The target was the antitoxin component of a toxin-antitoxin system from Cyanophyceae.

Target sequence: MANKKYQSIKEIAQRFDLDKTDVKHLFGISESTQFRYEKQNPILKDAVVDRLERFNRITKLALELFEDEVETKRWLSTPKTALSGETPLMALATDAGAKKVEAMLYRAEYGMFG

Starting binder sequence: MKKITPEARRRLREIADRIERGEGNAAELVDEAIEIYREYDPEAADLLQDLEGGFNNEQMRRFAHVSARIIRLWLRRLEAMQ

A model of the two together, with the target as the first chain:
């Protein structure tokens, strides 16, 4: 029952080099709202927490597979054929895209046991 | 799906071994593995391309052990599908 605060979004944005446009697209927080939240550090709405937890779960899978943060971040930012030319990072903005990225990572890790 | 030839099996194992040992150009070895897989399972080759393709040799050196593991795992997968 942990209450996630905006600081969690800031930490992710720093780690994955996300600008304000990226945060808006991934988590649904407008740039003006981000400005206020940086000062207030409020508890995040449930919908934002759900998207944050999805992002963290899938990026953690990628980090575990590649075992190198620099190469993981590069992989996440490179367009993929399985994603019709979209990057895995941008694909995480939707549940459907996130499921595709997750499937890619599991198939790589376990030899397509599916 | 056609059956993997003894030659292709041997080459994929050799590629994985060389990548893990740091012998030769890892990026070129990965590209070769992808093209071998393309003859047998184009979807598998596309996934390998998405996972490991496009990295240069310096980038591949950072996760050579992981890369070798993936190539060996995929060889076992291909053999199991025969």
């Amino acid at each position: 029952m942990a209450n996630k605060k905006y600081q969690s979004i800031k930490e992710i944005a720093q780690r994955f080099d996300l600008d304000k446009t990226d945060v808006k697209h991934l988590f649904g927080i407008s740039e003006s709202t981000q400005f206020r939240y940086e000062k207030q550090n409020p508890i995040l709405k449930d919908a934002v927490v759900d998207r944050l937890e999805r992002f963290n779960r899938i990026t953690k899978l990628a980090l575990e597979l590649f075992e190198d943060e620099v190469e993981t971040k590069r992989w996440l930012s490179t367009p993929k054929t399985a994603l019709s030319g979209e990057t895995p990072l941008m694909a995480l903005a939707t549940d459907a895209g996130a499921k595709k990225v997750e499937a890619m990572l599991y198939r790589a890790e376990y030899g397509m046991f599916g | 799906m056609k059956k993997i030839t003894p030659e292709a099996r041997r080459r994929l194992r050799e590629i994985a071994d060389r990548i893990e040992r740091g012998e030769g150009n890892a990026a070129e070895l990965v590209d070769e593995a992808i093209e071998i897989y393309r003859e047998y399972d184009p979807e598998a080759a596309d996934l390998l391309q998405d996972l490991e393709g496009g990295f240069n040799n310096e980038q591949m050196r950072r996760f050579a052990h992981v890369s070798a593991r993936i190539i060996r795992l995929w060889l076992r997968r291909l053999e199991a599908m025969q």

Every structure and every effect on binding described here was computed, not measured.

Round 1 tested F55Y in a binder loop, where F55 lay against target R74 and W75. Predicted affinity was lower, and the starting design remained the incumbent. The variant could not be placed reliably on the target, so a poor fit for the added hydroxyl was only a possible explanation.

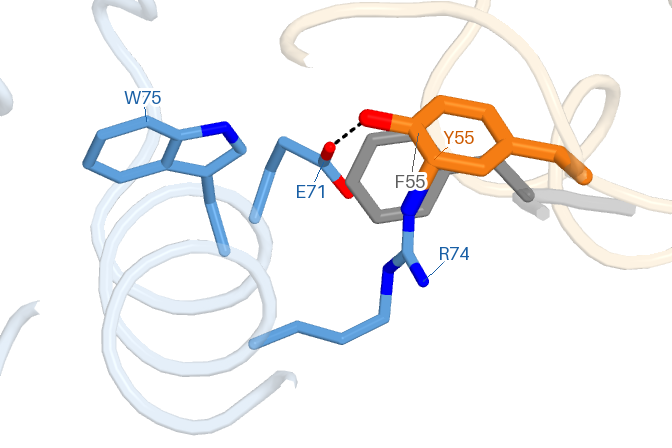
Binder F55Y beside target E71, R74 and W75, with the old side chain gray, the new one orange and target residues blue. These views use one predicted model apiece and draw its polar contacts as dashes; some don't hold up in repeat predictions, and the text doesn't count them.

Round 2 made L47F in binder helix 3, where the leucine touched target M104 and R107. The mutation was predicted to destabilize the complex. No dependable binding mode emerged, though a rigid ring may have been too bulky for the space that leucine filled.

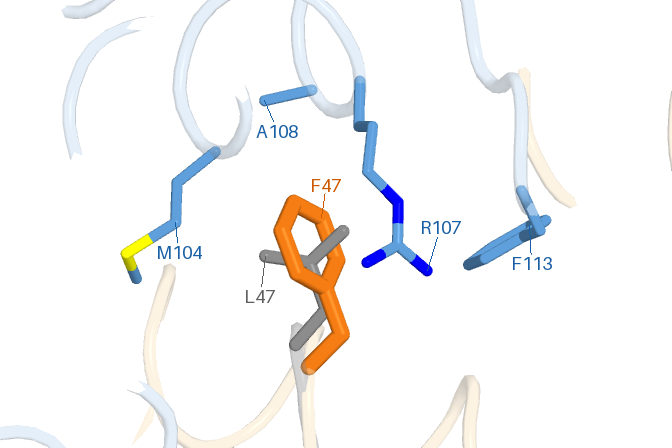
Binder L47F with target M104, R107, A108 and F113.

Round 3 combined Q59E/R77F in binder helix 4. Q59 had rested on target E71 and R74, and R77 on target G111. The pair gave a predicted loss. Its position on the target was uncertain, and neither the new negative charge near target E71 nor the new ring could be singled out as the cause.

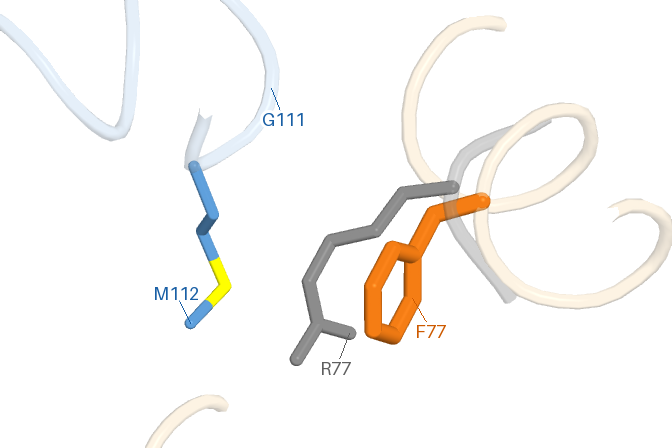
Binder R77F near target G111 and M112, with the variant laid onto the incumbent's pose.

Round 4 tried L47Y/V66L, changing the binder leucine against target M104 and R107 and the helix 4 valine against target F66 and E67. Predicted affinity fell below the incumbent's. The model offered no trustworthy contacts. Both side chains had grown, and the result agreed with round 2 in disfavoring a ring at binder position 47, although V66L could also have contributed.

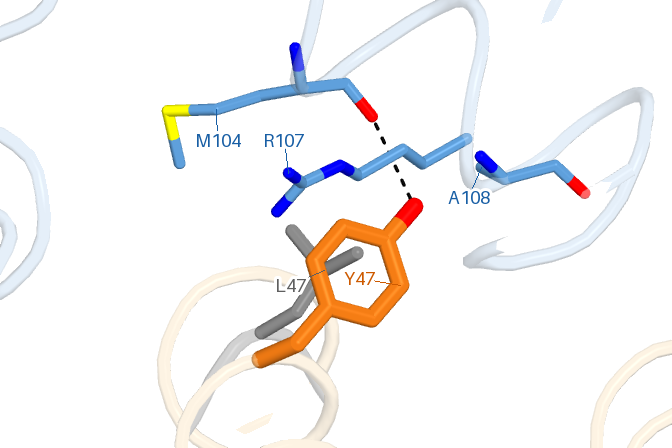
Binder L47Y with target M104, R107 and A108.

Round 5 introduced F63L in binder helix 4, where the phenylalanine met target F66 and E71. This was a predicted gain, and the variant became the incumbent. L63 touched the same two residues, so a change of partners did not explain it. The smaller, more flexible side chain may have fitted more easily against target F66 while keeping the contact hydrophobic.

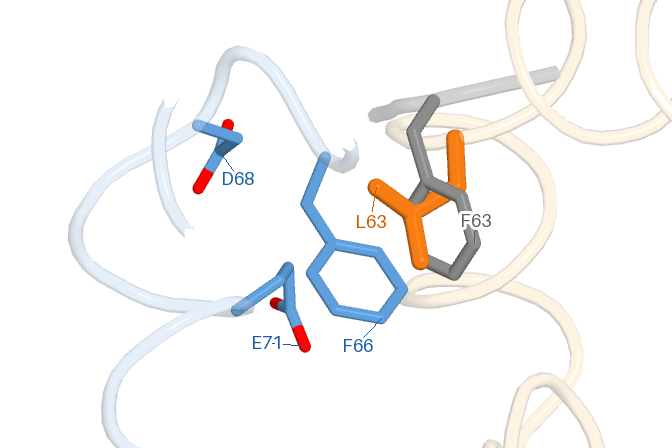
Binder F63L with target F66, D68 and E71.

Round 6 added E43R/R62F to the F63L design. In that incumbent, binder E43 in helix 3 formed a salt bridge with target R107, and binder R62 in helix 4 bridged to target D68 and E71. Predicted affinity was far lower. The complex could not be modelled with confidence. Reversing one charge and removing the other probably spoiled both pairings, but their separate costs were unknown.

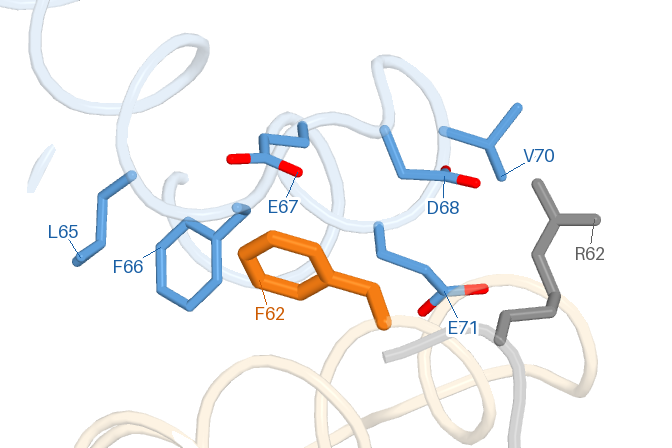
Binder R62F near target F66, E67, D68 and E71, with the variant superimposed on the incumbent's pose.

Round 7 changed binder helix 4 with W74F/R77D. W74 had contacted target A108, G111, M112 and F113, while R77 had touched target F113 and hydrogen-bonded to the backbone of target Y110. The pair was predicted to stabilize the complex greatly, and both mutations were carried forward.

F74 now lay against target R107. D77 took over the contacts with target G111, M112 and F113 and hydrogen-bonded to the M112 backbone. Elsewhere, binder D41 gained a salt bridge with target R107, binder V66 reached target L65, and binder A80 reached target F113, while binder R62 lost its bridge to target D68. The shorter side chains may have let this target loop settle closer, with aspartate suited to accepting a backbone hydrogen bond. Neither mutation was tested alone.

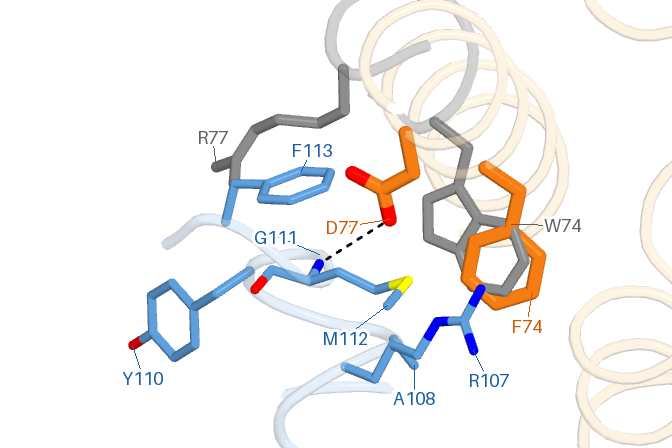
Binder W74F/R77D with target R107, A108, Y110, G111, M112 and F113.

Round 8 tested D50I in binder helix 3. D50 had hydrogen-bonded through its own backbone to target W75 and K80, bonded to the backbone of target T81 and A82, and packed against target K80, T81 and M104. A large predicted loss followed. No reliable arrangement was found, but a branched hydrocarbon could not replace the carboxylate's hydrogen bonds, which was a likely cause.

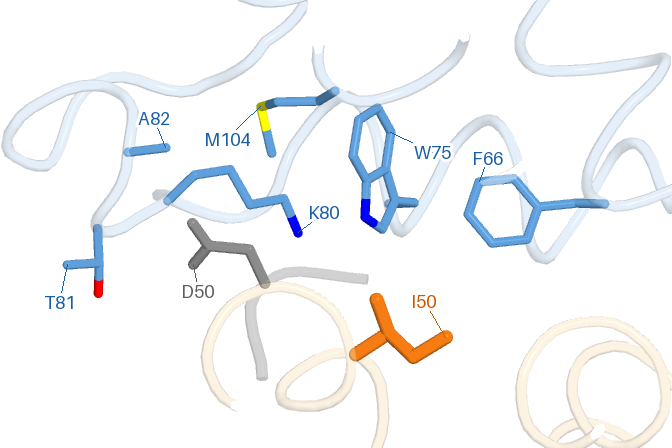
Binder D50I near target W75, K80, T81, A82 and M104, with the variant overlaid on the incumbent's pose.

Round 9 made A44W, at a binder helix 3 alanine that only grazed target R107. The mutation was predicted to destabilize the complex severely. The binding geometry was unresolved. Tryptophan may have crowded target R107, which also served as the salt-bridge partner of binder D41.

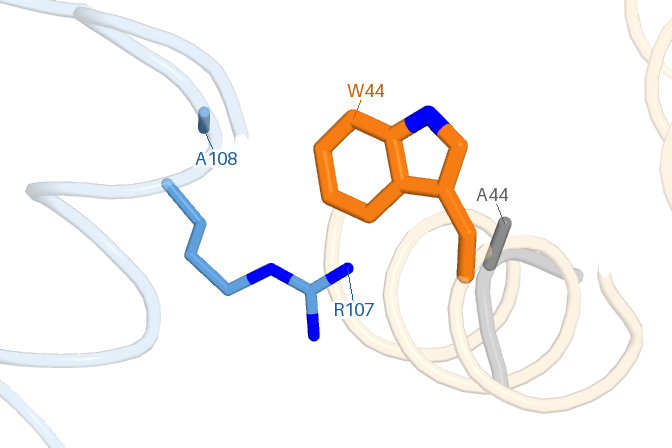
Binder A44W with target R107 and A108.

Round 10 tried E52F, at a binder helix 3 glutamate with no consistent target contact. Predicted affinity was higher, and E52F joined the incumbent. F52 just brushed target F66. Farther away, binder R69 gained a hydrogen bond to the backbone of target E109, and binder F74 gained contact with target A108. The ring's own contact seemed too light to explain the result, so a small shift in how the helices sat may have contributed.

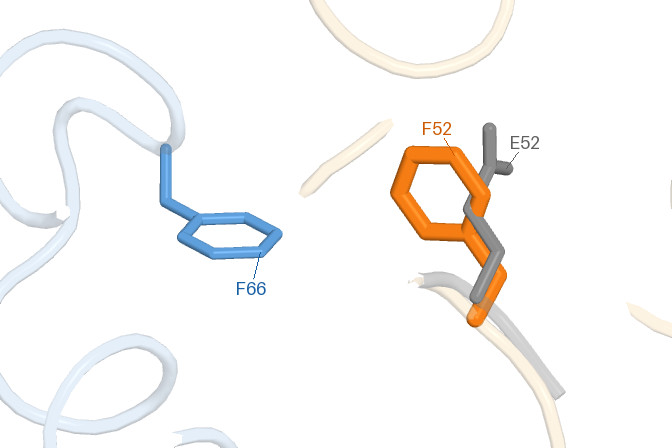
Binder E52F beside target F66.

Round 11 paired L51R/Q59S. Binder L51 in helix 3 had packed against target W75 and A108, and binder Q59 against target E71 and R74. The predicted loss was large. The variant had no well-defined placement. Burying a charge in a hydrophobic patch was a plausible cause, although the effect of shortening Q59 could not be separated from it.

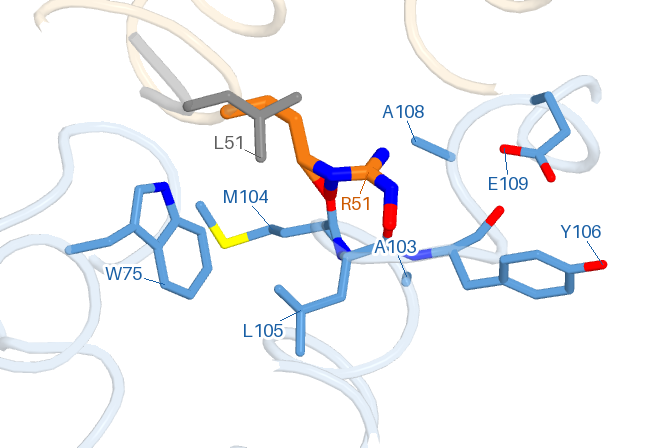
Binder L51R with target W75, M104, L105 and A108.

Round 12 made I70L/M81A in binder helix 4, where I70 touched target A108 and M81 lay against target M112 and F113. Predicted affinity came out far lower. L70 still met A108, but A81 scarcely reached F113 and no longer touched M112, and binder F74 lost its contact with target R107. Removing methionine's long hydrophobic reach probably mattered, though the altered branching at position 70 may have as well.

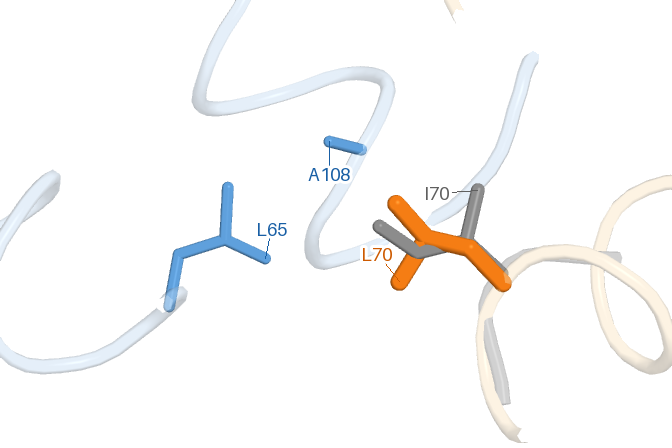
Binder I70L with target L65 and A108.

Round 13 returned to binder position 50 with D50Y. The incumbent's aspartate still held its hydrogen bonds with target W75, K80, T81 and A82. Tyrosine was predicted to destabilize the complex. Y50 kept the bonds made by its own backbone and packed against target W75, K80, A82, L83 and M104, but the bonds to the T81 and A82 backbone disappeared. Binder L51 also lost target W75, binder I70 lost target A108, and binder R69 lost its bond to the target E109 backbone. As with isoleucine, hydrophobic surface apparently could not stand in for aspartate's polar contacts.

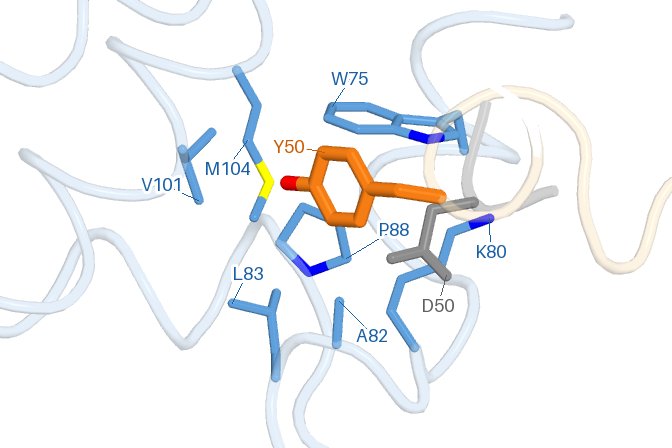
Binder D50Y with target W75, K80, A82, L83 and M104.

Round 14 tested L51F, at the binder leucine touching target W75 and A108. The result was a predicted loss. F51 kept both partners and also reached target L65, F66, M104 and L105. Binder D77 gained a salt bridge with target R107, while binder Q59 lost contact with target R74. The broader contacts did not account for the outcome; the ring may have fitted too tightly where leucine sat comfortably.

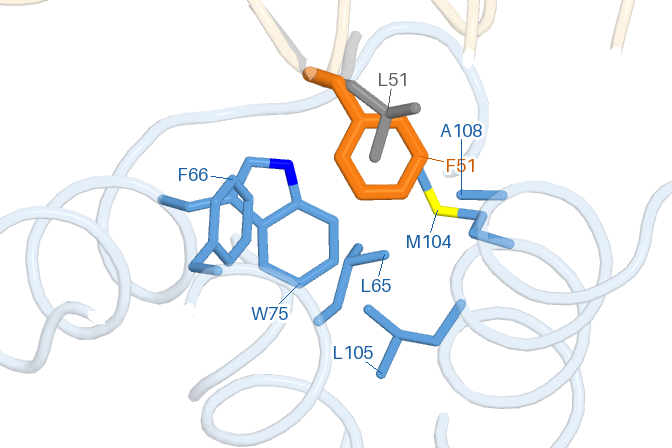
Binder L51F among target L65, F66, W75, M104, L105 and A108.

Round 15 made F55V in the binder loop, where the incumbent's F55 leaned on target R74. Predicted affinity was essentially unchanged, and the incumbent was kept. V55 made no lasting target contact, and binder R62 no longer sat close to the like charge of target R74. Either the ring contributed little or reduced repulsion offset its removal. This suggested that tyrosine's cost in round 1 came from its hydroxyl, although the surrounding design had since changed.

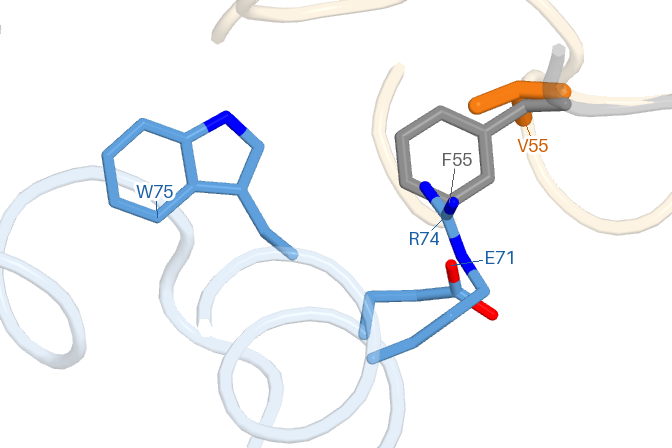
Binder F55V with target E71, R74 and W75.

Round 16 combined Q59E/L63F in binder helix 4, where Q59 touched target E71 and R74 and L63 touched target F66 and E71. Together they lowered predicted affinity. E59 formed a salt bridge with target R74 but also lay near the negative charge of target E71, while F63 kept leucine's partners. Both that repulsion and the reversal of round 5 could have contributed.

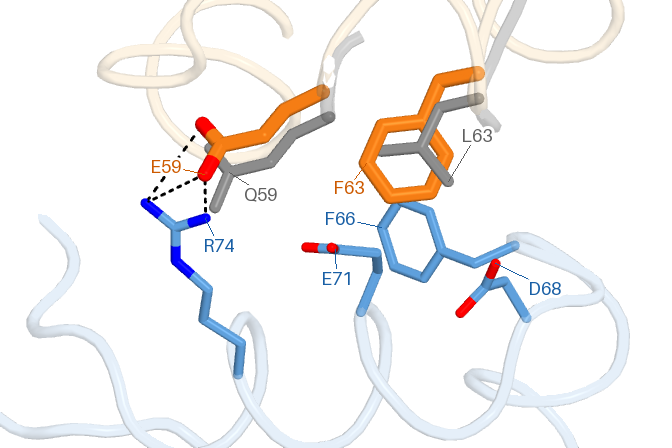
Binder Q59E/L63F with target F66, D68, E71 and R74.

The best design in the series was the incumbent from round 10, carrying E52F/F63L/W74F/R77D. Its interface was modelled with confidence, and its predicted affinity was far higher than that of the starting design.

Final binder sequence: MKKITPEARRRLREIADRIERGEGNAAELVDEAIEIYREYDPEAADLLQDLFGGFNNEQMRRLAHVSARIIRLFLRDLEAMQ

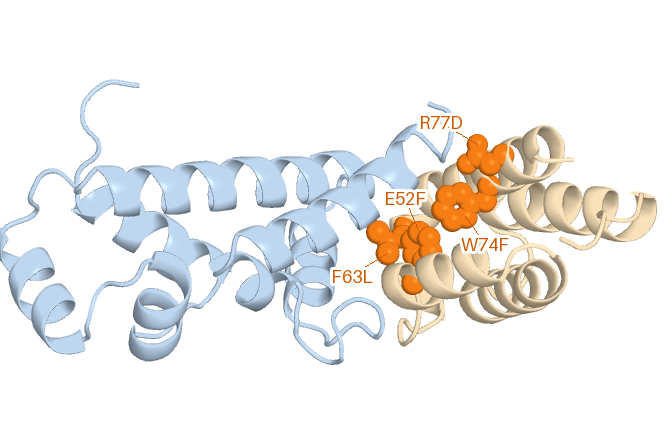
The whole final complex, with the target pale blue, the binder pale orange and the side chains that differ from the start as orange spheres.

On binder helix 3, the predictions favored aspartate at position 50, hydrogen-bonded to the backbone of target T81 and A82, with leucines on either side: L47 against target M104 and R107, and L51 against target W75 and A108. Phenylalanine was preferred to glutamate at binder position 52, at the edge of the interface. On helix 4, they favored L63 against target F66, and F74 together with D77 along the target stretch from R107 to F113. Binder I70 and M81 supplied hydrophobic contact with target A108 and with target M112 and F113, respectively. Complementary charges bordered this packing, with binder D41 paired to target R107, binder R62 to target E71 and binder R69 to target E109.

The predictions disfavored aromatic rings at binder positions 44, 47, 50, 51 and 63, as well as isoleucine at 50, while position 55 tolerated valine but not tyrosine. Paired mutations argued, less specifically, against a charge at 51, glutamate at 59, disrupting the charges at 43 and 62, and trimming M81. Overall, the modelled target favored moderately sized hydrophobic side chains and hydrogen bonds to its loop backbones over added bulk.